Reshaping a nanobody against an HMA domain

The nanobody covers a patch of helices and loops on an HMA domain-containing protein from Pseudomonadota. This surface mixes nonpolar side chains with a few polar and charged ones. The structures and binding outcomes here are all predictions, with no laboratory measurements behind them.

Target: MKIEILDIAGPITAEAAEAAGARLKALQGVQHVSFFDAPASLHARLEDIAPTRAELVAVLEQAGVRVEAPRHPHASGSCCGGCGS

Starting nanobody: QVQLQESGGGLVQAGGSLRLSCAASGSFSSILQTGWYRQAPGKQRELLASIYIGGRTAYADSVKDRFTISRDNAKNTVYLQINSLKPEDTAVYYCNSAIFDRGGALESYWGQGTQVTVSS

The two are predicted to dock like this:
Amino acid sequence: MKIEILDIAGPITAEAAEAAGARLKALQGVQHVSFFDAPASLHARLEDIAPTRAELVAVLEQAGVRVEAPRHPHASGSCCGGCGS
Amino acid sequence: QVQLQESGGGLVQAGGSLRLSCAASGSFSSILQTGWYRQAPGKQRELLASIYIGGRTAYADSVKDRFTISRDNAKNTVYLQINSLKPEDTAVYYCNSAIFDRGGALESYWGQGTQVTVSS
């Protein structure tokens, strides 16, 4: 089980955040989605079989929610050496 | 409006194979993702395999060497090939699809389930 953090570009209303979270929860492997508003982000709790970050972002963009590029993608193993994609 | 219909289950001897089908029908825009689950009596439903609209597949470790998910876009049908079946694979198998309706809403739908029974 892991958490994917989707930082939202720009301001978002609570209604839009709730709708975006509901869209993500329709996907297999997304157990729970929480909205945090300072800074604006959606946190998706993911099972082992789950959408990739790119798939989650695509769903959000279809709902009109822009997601910032990921912060350092390597939260789980390296201090700063794995700077990729 | 949208219906998922599973088929292909049945009774099979251990070591045998089945191909399950999940056919989508009704009024919808597109199918984003389809997954296969199973639930044995007294157990929780478990996700076995998933296929995304772009063709990416994923499998639970417990089945990855024996199960293969695939899709026929022309028929709006997703298949689960289940090989080398064991008695512990006995369960009701369900498909679930995340589907965009014509209004742009994304919703998930379940099929009715198909029974797979593996005898030794």

Residues are numbered sequentially along each chain, not by an antibody scheme. Every trial makes paired substitutions in the working design, the best nanobody so far, and is compared with it.

Q: What do glycine in place of Ser50 and phenylalanine in place of Tyr52 do? In CDR2, Ser50 hydrogen-bonds to target Gln28, and Tyr52 rests against target Glu55.

A: Predicted affinity is much higher, and this becomes the working design. Gly50 gives up the hydrogen bond, while Phe52 settles against the target's Ile49, Ala50 and Pro51, and binder Ile53 reaches target Glu55. Removing the serine side chain may let the ring reach this nonpolar loop, though neither substitution is tested alone.

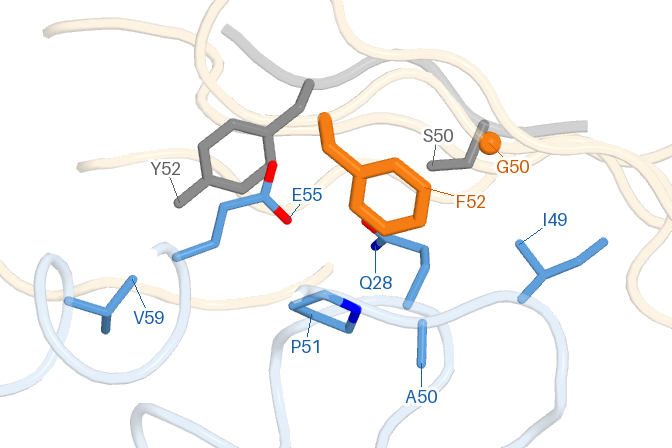
Phe52 and Gly50 near target Gln28, Ile49, Pro51 and Glu55, with old side chains gray, new ones orange and target residues blue. Here and below, any dashes link polar atoms that lie close in one sampled model; the description keeps to bonds found in a majority of the models.

Q: How about leucine in place of Thr34 and phenylalanine in place of Leu106? Thr34, in CDR1, grazes target Gln28, while Leu106, in CDR3, lies against target Arg23.

A: The pair comes out far behind in the prediction, with no reliable binding arrangement. Both side chains grow, so crowding is possible, but there are no trustworthy contacts to confirm it.

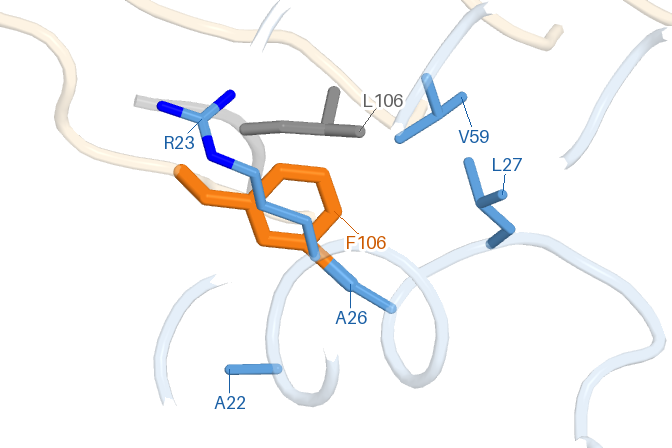
Phenylalanine in place of Leu106, with target Arg23, Ala26 and Leu27.

Q: What follows from methionine in place of Phe52 and aspartate in place of Ser108? Phe52 covers the target's Ile49, Ala50 and Pro51, and Ser108, in CDR3, touches target Ala26.

A: Predicted affinity decreases sharply, and the nanobody's placement becomes uncertain. A flexible chain may replace a flat ring poorly, or a charge may be unwelcome beside alanine.

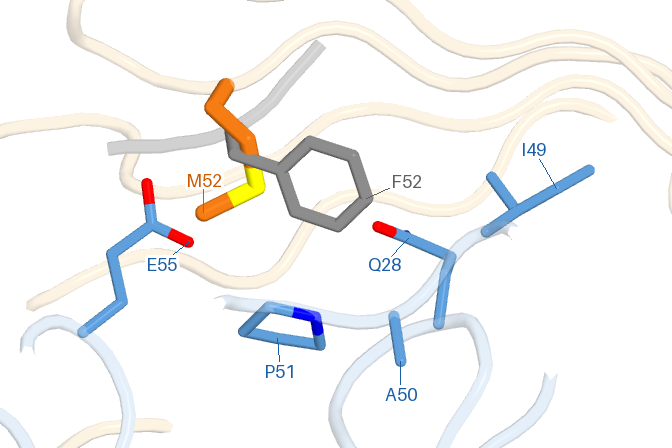
Methionine in place of Phe52, with target Ile49, Ala50 and Pro51.

Q: What about methionine in place of Ile53 and tyrosine in place of Phe100? Ile53, in CDR2, contacts target Glu55, and Phe100, in CDR3, contacts target Gln62.

A: This variant is predicted to bind better, and both substitutions carry forward. Met53 keeps Glu55 and extends to the target's Ala58, while Tyr100 still meets Gln62. Methionine's longer reach along the helix is a plausible reason, although the tyrosine may contribute too.

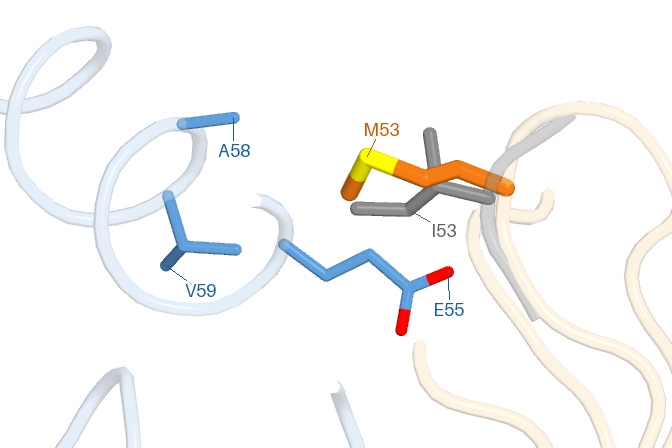
Methionine in place of Ile53, with target Glu55, Ala58 and Val59.

Q: What happens with serine in place of Gln33 and phenylalanine in place of Tyr59? Gln33, in CDR1, touches target Leu27 and hydrogen-bonds to target Gln28. Tyr59, in CDR2, only brushes target Ile49.

A: Predicted affinity increases, making this the working design. Ser33 keeps a hydrogen bond to Gln28, Phe59 stays peripheral, and the binder's framework residue Leu47 now meets Gln28 as well. The shorter serine may make that bond with less flexibility to lose.

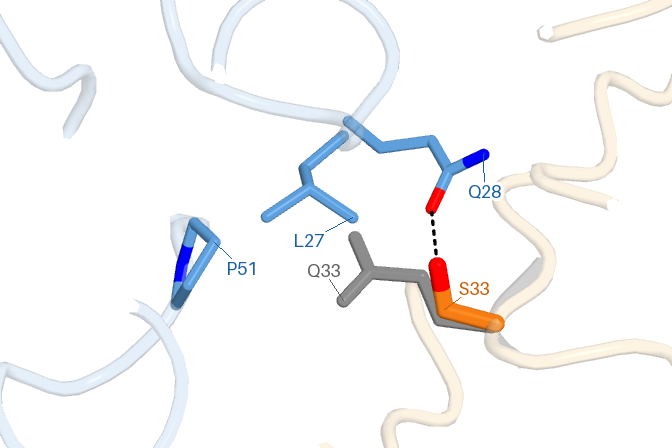
Serine in place of Gln33, with target Leu27 and Gln28.

Q: How does CDR3 respond to alanine in place of Tyr100 and glycine in place of Leu106? Tyr100 now skims the target's Arg23, Val59 and Gln62, and Leu106 leans on Arg23.

A: The predicted effect is negative. Both small residues make only glancing contact. Other contacts form, but binder Met53 loses target Glu55 and binder Ala58 loses target Ile49. Trimming CDR3 probably removes useful cover over Arg23 and lets the nanobody shift.

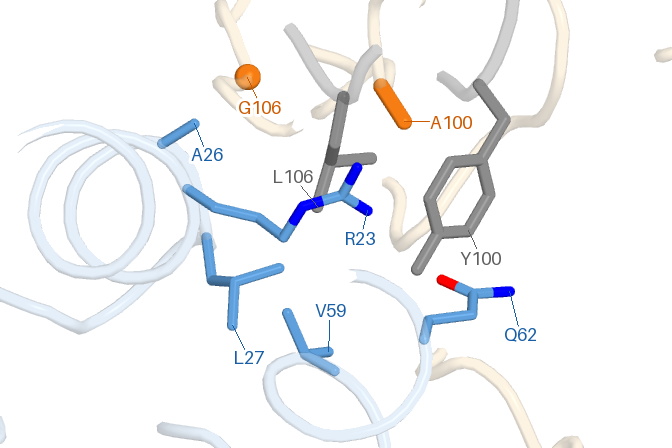
Ala100 and Gly106 with target Arg23, Ala26, Val59 and Gln62.

Q: What comes of tyrosine in place of Leu32 and lysine in place of Phe52? Leu32, in CDR1, lightly touches the target's Leu27 and Val59. Phe52 now spans the target's Ile49, Ala50, Pro51 and Glu55.

A: Predicted affinity is much lower. Tyr32 sits more firmly against Leu27 and Val59, and Lys52 forms a salt bridge with Glu55, but position 52 leaves the nonpolar loop. An exposed charge pair, competing with water, seems a poor trade for that packing.

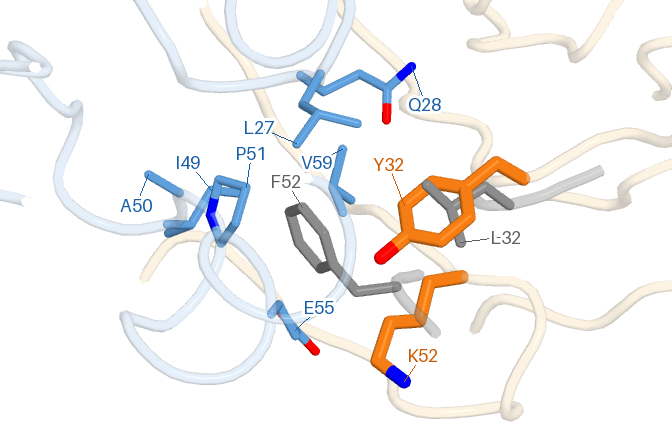
Lys52 and Tyr32 with target Leu27, Ile49, Pro51, Glu55 and Val59.

Q: What is the effect of leucine in place of Ser33 and tyrosine in place of the binder's Ala58? Ser33 hydrogen-bonds to target Gln28, and Ala58, in CDR2, sits against target Ile49.

A: The variant is predicted to bind far worse, and no dependable complex emerges. Leucine cannot make serine's side-chain hydrogen bond, and tyrosine needs much more room than alanine. Either could matter.

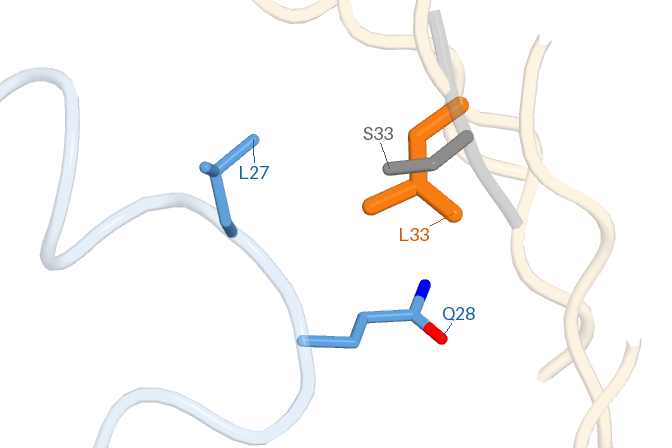
Leucine in place of Ser33, with target Leu27 and Gln28.

Q: And arginine in place of Ser33, with lysine in place of Arg56? Ser33 bonds to target Gln28. Arg56, in CDR2, hydrogen-bonds to the backbone of target Ala50, lies along target Thr52 and forms a salt bridge with target Glu55.

A: Predicted affinity falls steeply, leaving the binding geometry unresolved. Lysine keeps the charge but lacks arginine's broad, branched tip, which may be needed to reach backbone and glutamate together. Arg33 could equally be responsible.

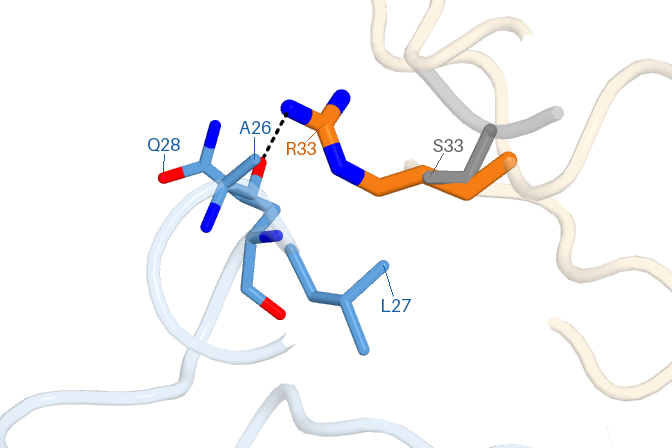
Arginine in place of Ser33, with target Ala26, Leu27 and Gln28.

Q: What changes with tyrosine in place of both Phe52 and Phe59? The first ring lies across target Ile49, Ala50, Pro51 and Glu55, and the second just reaches Ile49.

A: Predicted affinity is about the same, so the working design stays. Tyr52 preserves the packing and adds hydrogen bonds to the backbone of target Gln28 and Ala50, while Tyr59 remains marginal. The new bonds may only repay the cost of taking a hydroxyl out of water.

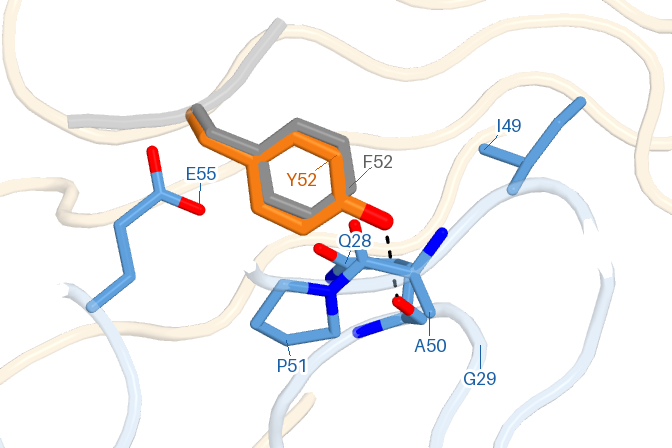
Tyrosine in place of Phe52, with target Gln28, Ile49, Ala50 and Pro51.

Q: How do threonine in place of Ser33 and valine in place of Ala105 fare? Ser33 has its hydrogen bond to target Gln28, and Ala105, in CDR3, grazes target Arg23.

A: The predicted effect is neutral, and neither is kept. Thr33 makes the same bond, and Val105 hardly engages Arg23. Binder Ala98 and Leu106 pick up target Ala26, to no evident benefit. Threonine's hydroxyl apparently does the job of serine's.

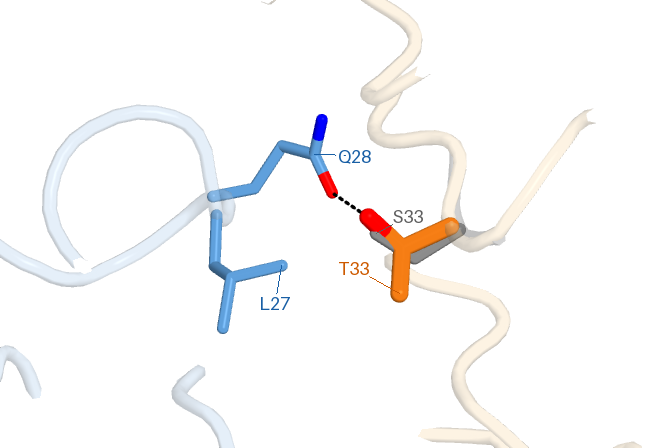
Threonine in place of Ser33, with target Leu27 and Gln28.

Q: What results from proline in place of Phe52 and isoleucine in place of Leu106? Phe52 covers target Ile49 through Pro51 and Glu55, and Leu106 contacts target Arg23.

A: This pair comes out well behind in the prediction. Ile106 still meets Arg23, but Pro52 retains only Glu55, and contacts gained elsewhere do not compensate. As with lysine, uncovering the nonpolar loop is the likely cost, and proline may also distort CDR2.

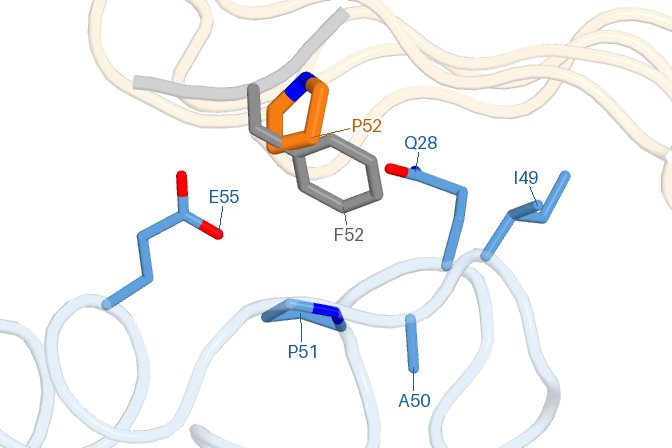
Proline in place of Phe52, with target Ile49, Ala50, Pro51 and Glu55.

Q: What about proline in place of Ser33 and asparagine in place of Arg56? Ser33 bonds to target Gln28, and Arg56 engages target Ala50, Thr52 and Glu55.

A: Predicted affinity is far lower, and the model finds no convincing fit. Proline has no hydrogen to donate, and asparagine is short and uncharged, so polar links may be lost at both positions.

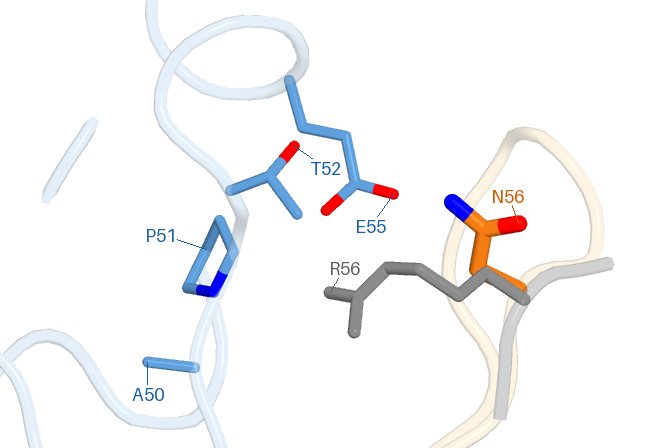
Asparagine in place of Arg56, laid onto the working design's pose, with target Ala50, Thr52 and Glu55.

Q: What happens with arginine in place of Ser33 and isoleucine in place of Met53? Ser33 bonds to target Gln28, and Met53 rests on the target's Glu55 and Ala58.

A: The predicted effect is strongly negative, with the nanobody's position in doubt. Isoleucine at 53 is compatible with a well-defined complex in earlier designs, so suspicion falls on Arg33, whose bulky charged tip may not fit here.

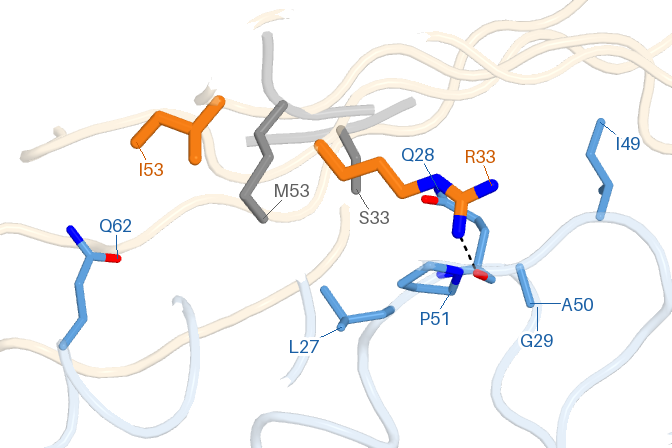
Arg33 and Ile53 with target Leu27, Gln28, Ile49 and Pro51.

Q: Where do methionine in place of Ser33 and alanine in place of Ser108 lead? The serines contact target Gln28 and Ala26, respectively.

A: The variant comes out level in the prediction and is not adopted. Ala108 keeps Ala26. Met33 loses the hydrogen bond but reaches the target's Leu27, Pro51 and Glu55, while binder Phe52 slips off Glu55. New packing seems to offset the lost bond, so position 33 need not be small or polar.

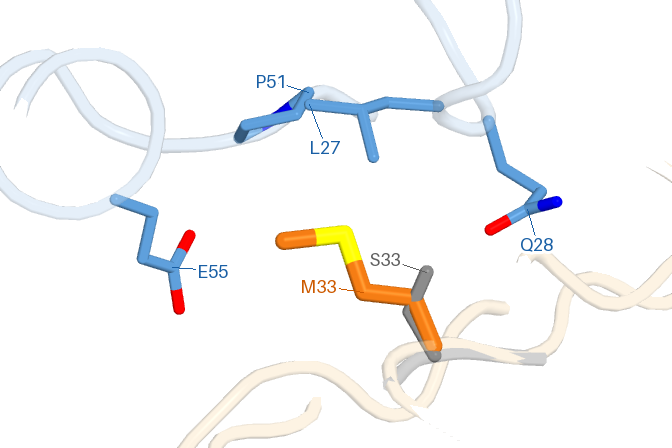
Methionine in place of Ser33, with target Leu27, Gln28, Pro51 and Glu55.

Q: What do tyrosine in place of Gly35 and alanine in place of Ser108 do? Gly35, in CDR1, lies at the edge of contact with target Gln28, and Ser108 touches target Ala26.

A: Predicted affinity decreases greatly, and no credible docking remains. Since Ala108 is tolerated in the previous trial, Tyr35 is the likelier cause. Its ring probably takes space that Gln28 needs.

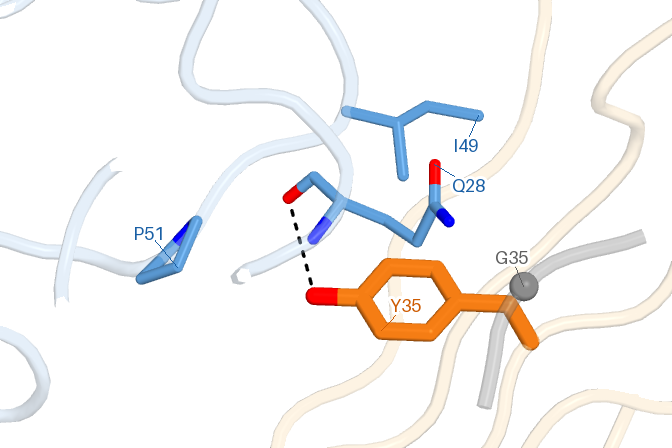
Tyrosine in place of Gly35, with target Gln28, Ile49 and Pro51.

Q: How about aspartate in place of Arg56 and isoleucine in place of Leu106? Arg56 pairs with target Glu55 and contacts Ala50 and Thr52, while Leu106 lies on target Arg23.

A: The design is predicted to bind much worse. Ile106 holds its contact, but Asp56 loses the arginine's interactions and puts a negative charge beside Glu55. Repulsion in place of attraction is the natural explanation, though Ile106 is not tested separately.

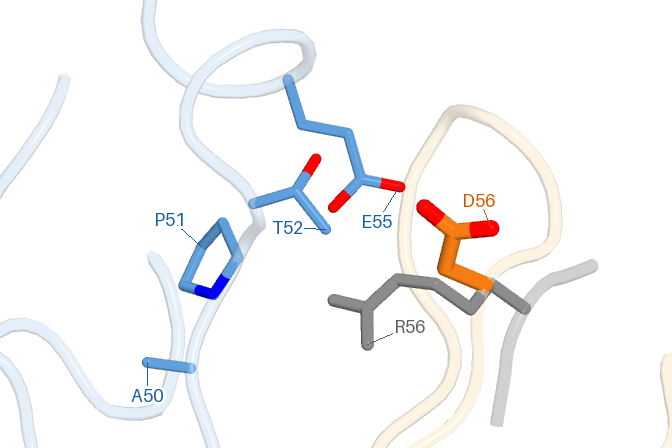
Aspartate in place of Arg56, with target Ala50, Thr52 and Glu55.

Q: What follows from tyrosine in place of Phe52 and phenylalanine in place of the binder's Ala58? Both old residues touch target Ile49, and Phe52 also covers Ala50, Pro51 and Glu55.

A: Predicted affinity is lower. Phe58 contacts Ile49, but Tyr52 keeps only Pro51 and Glu55. Because Tyr52 is tolerated earlier alongside alanine at 58, the added ring may be pushing it off the loop.

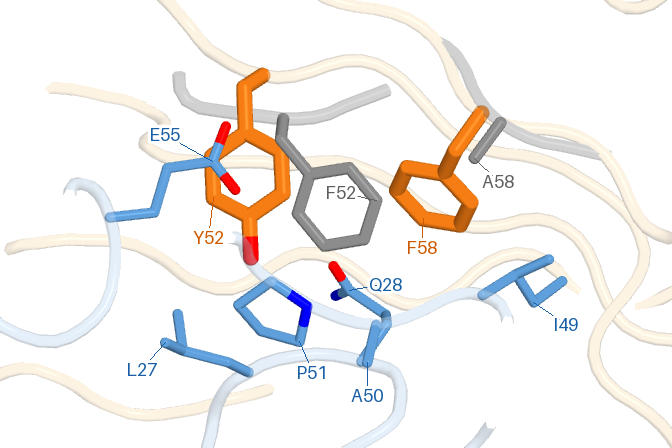
Tyr52 and Phe58 with target Ile49, Ala50, Pro51 and Glu55.

The best design overall is the one from the fifth trial, carrying Ser33, Gly50, Phe52, Met53, Phe59 and Tyr100. Its interface is confidently modelled, and its predicted affinity is much higher than that of the starting nanobody.

Final nanobody: QVQLQESGGGLVQAGGSLRLSCAASGSFSSILSTGWYRQAPGKQRELLAGIFMGGRTAFADSVKDRFTISRDNAKNTVYLQINSLKPEDTAVYYCNSAIYDRGGALESYWGQGTQVTVSS

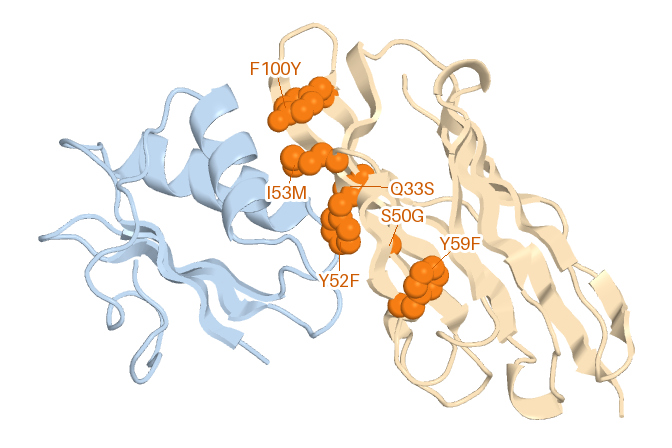
The final complex, with the target pale blue, the binder pale orange and side chains that differ from the start as orange spheres.

Although the paired substitutions leave individual contributions uncertain, the predictions favor an aromatic ring at binder position 52, lying over the target's Ile49, Ala50 and Pro51, with small neighbors at binder positions 50 and 58. They favor arginine at 56, linking the target's Ala50 backbone to Glu55, and methionine at 53 along the helix.

Target Gln28 is held by hydrogen bonds from binder Ser33 and Asn96 and flanked by the framework's Tyr37 and Leu47. Threonine or methionine also appears acceptable at 33. In CDR3, the predictions favor leucine at 106 against target Arg23, and serine or alanine at 108 against target Ala26. They argue against bulk at binder positions 35 and 58, arginine at 33, a nonaromatic residue at 52, and any of the tested replacements for Arg56, especially one that sets a negative charge beside the target's Glu55.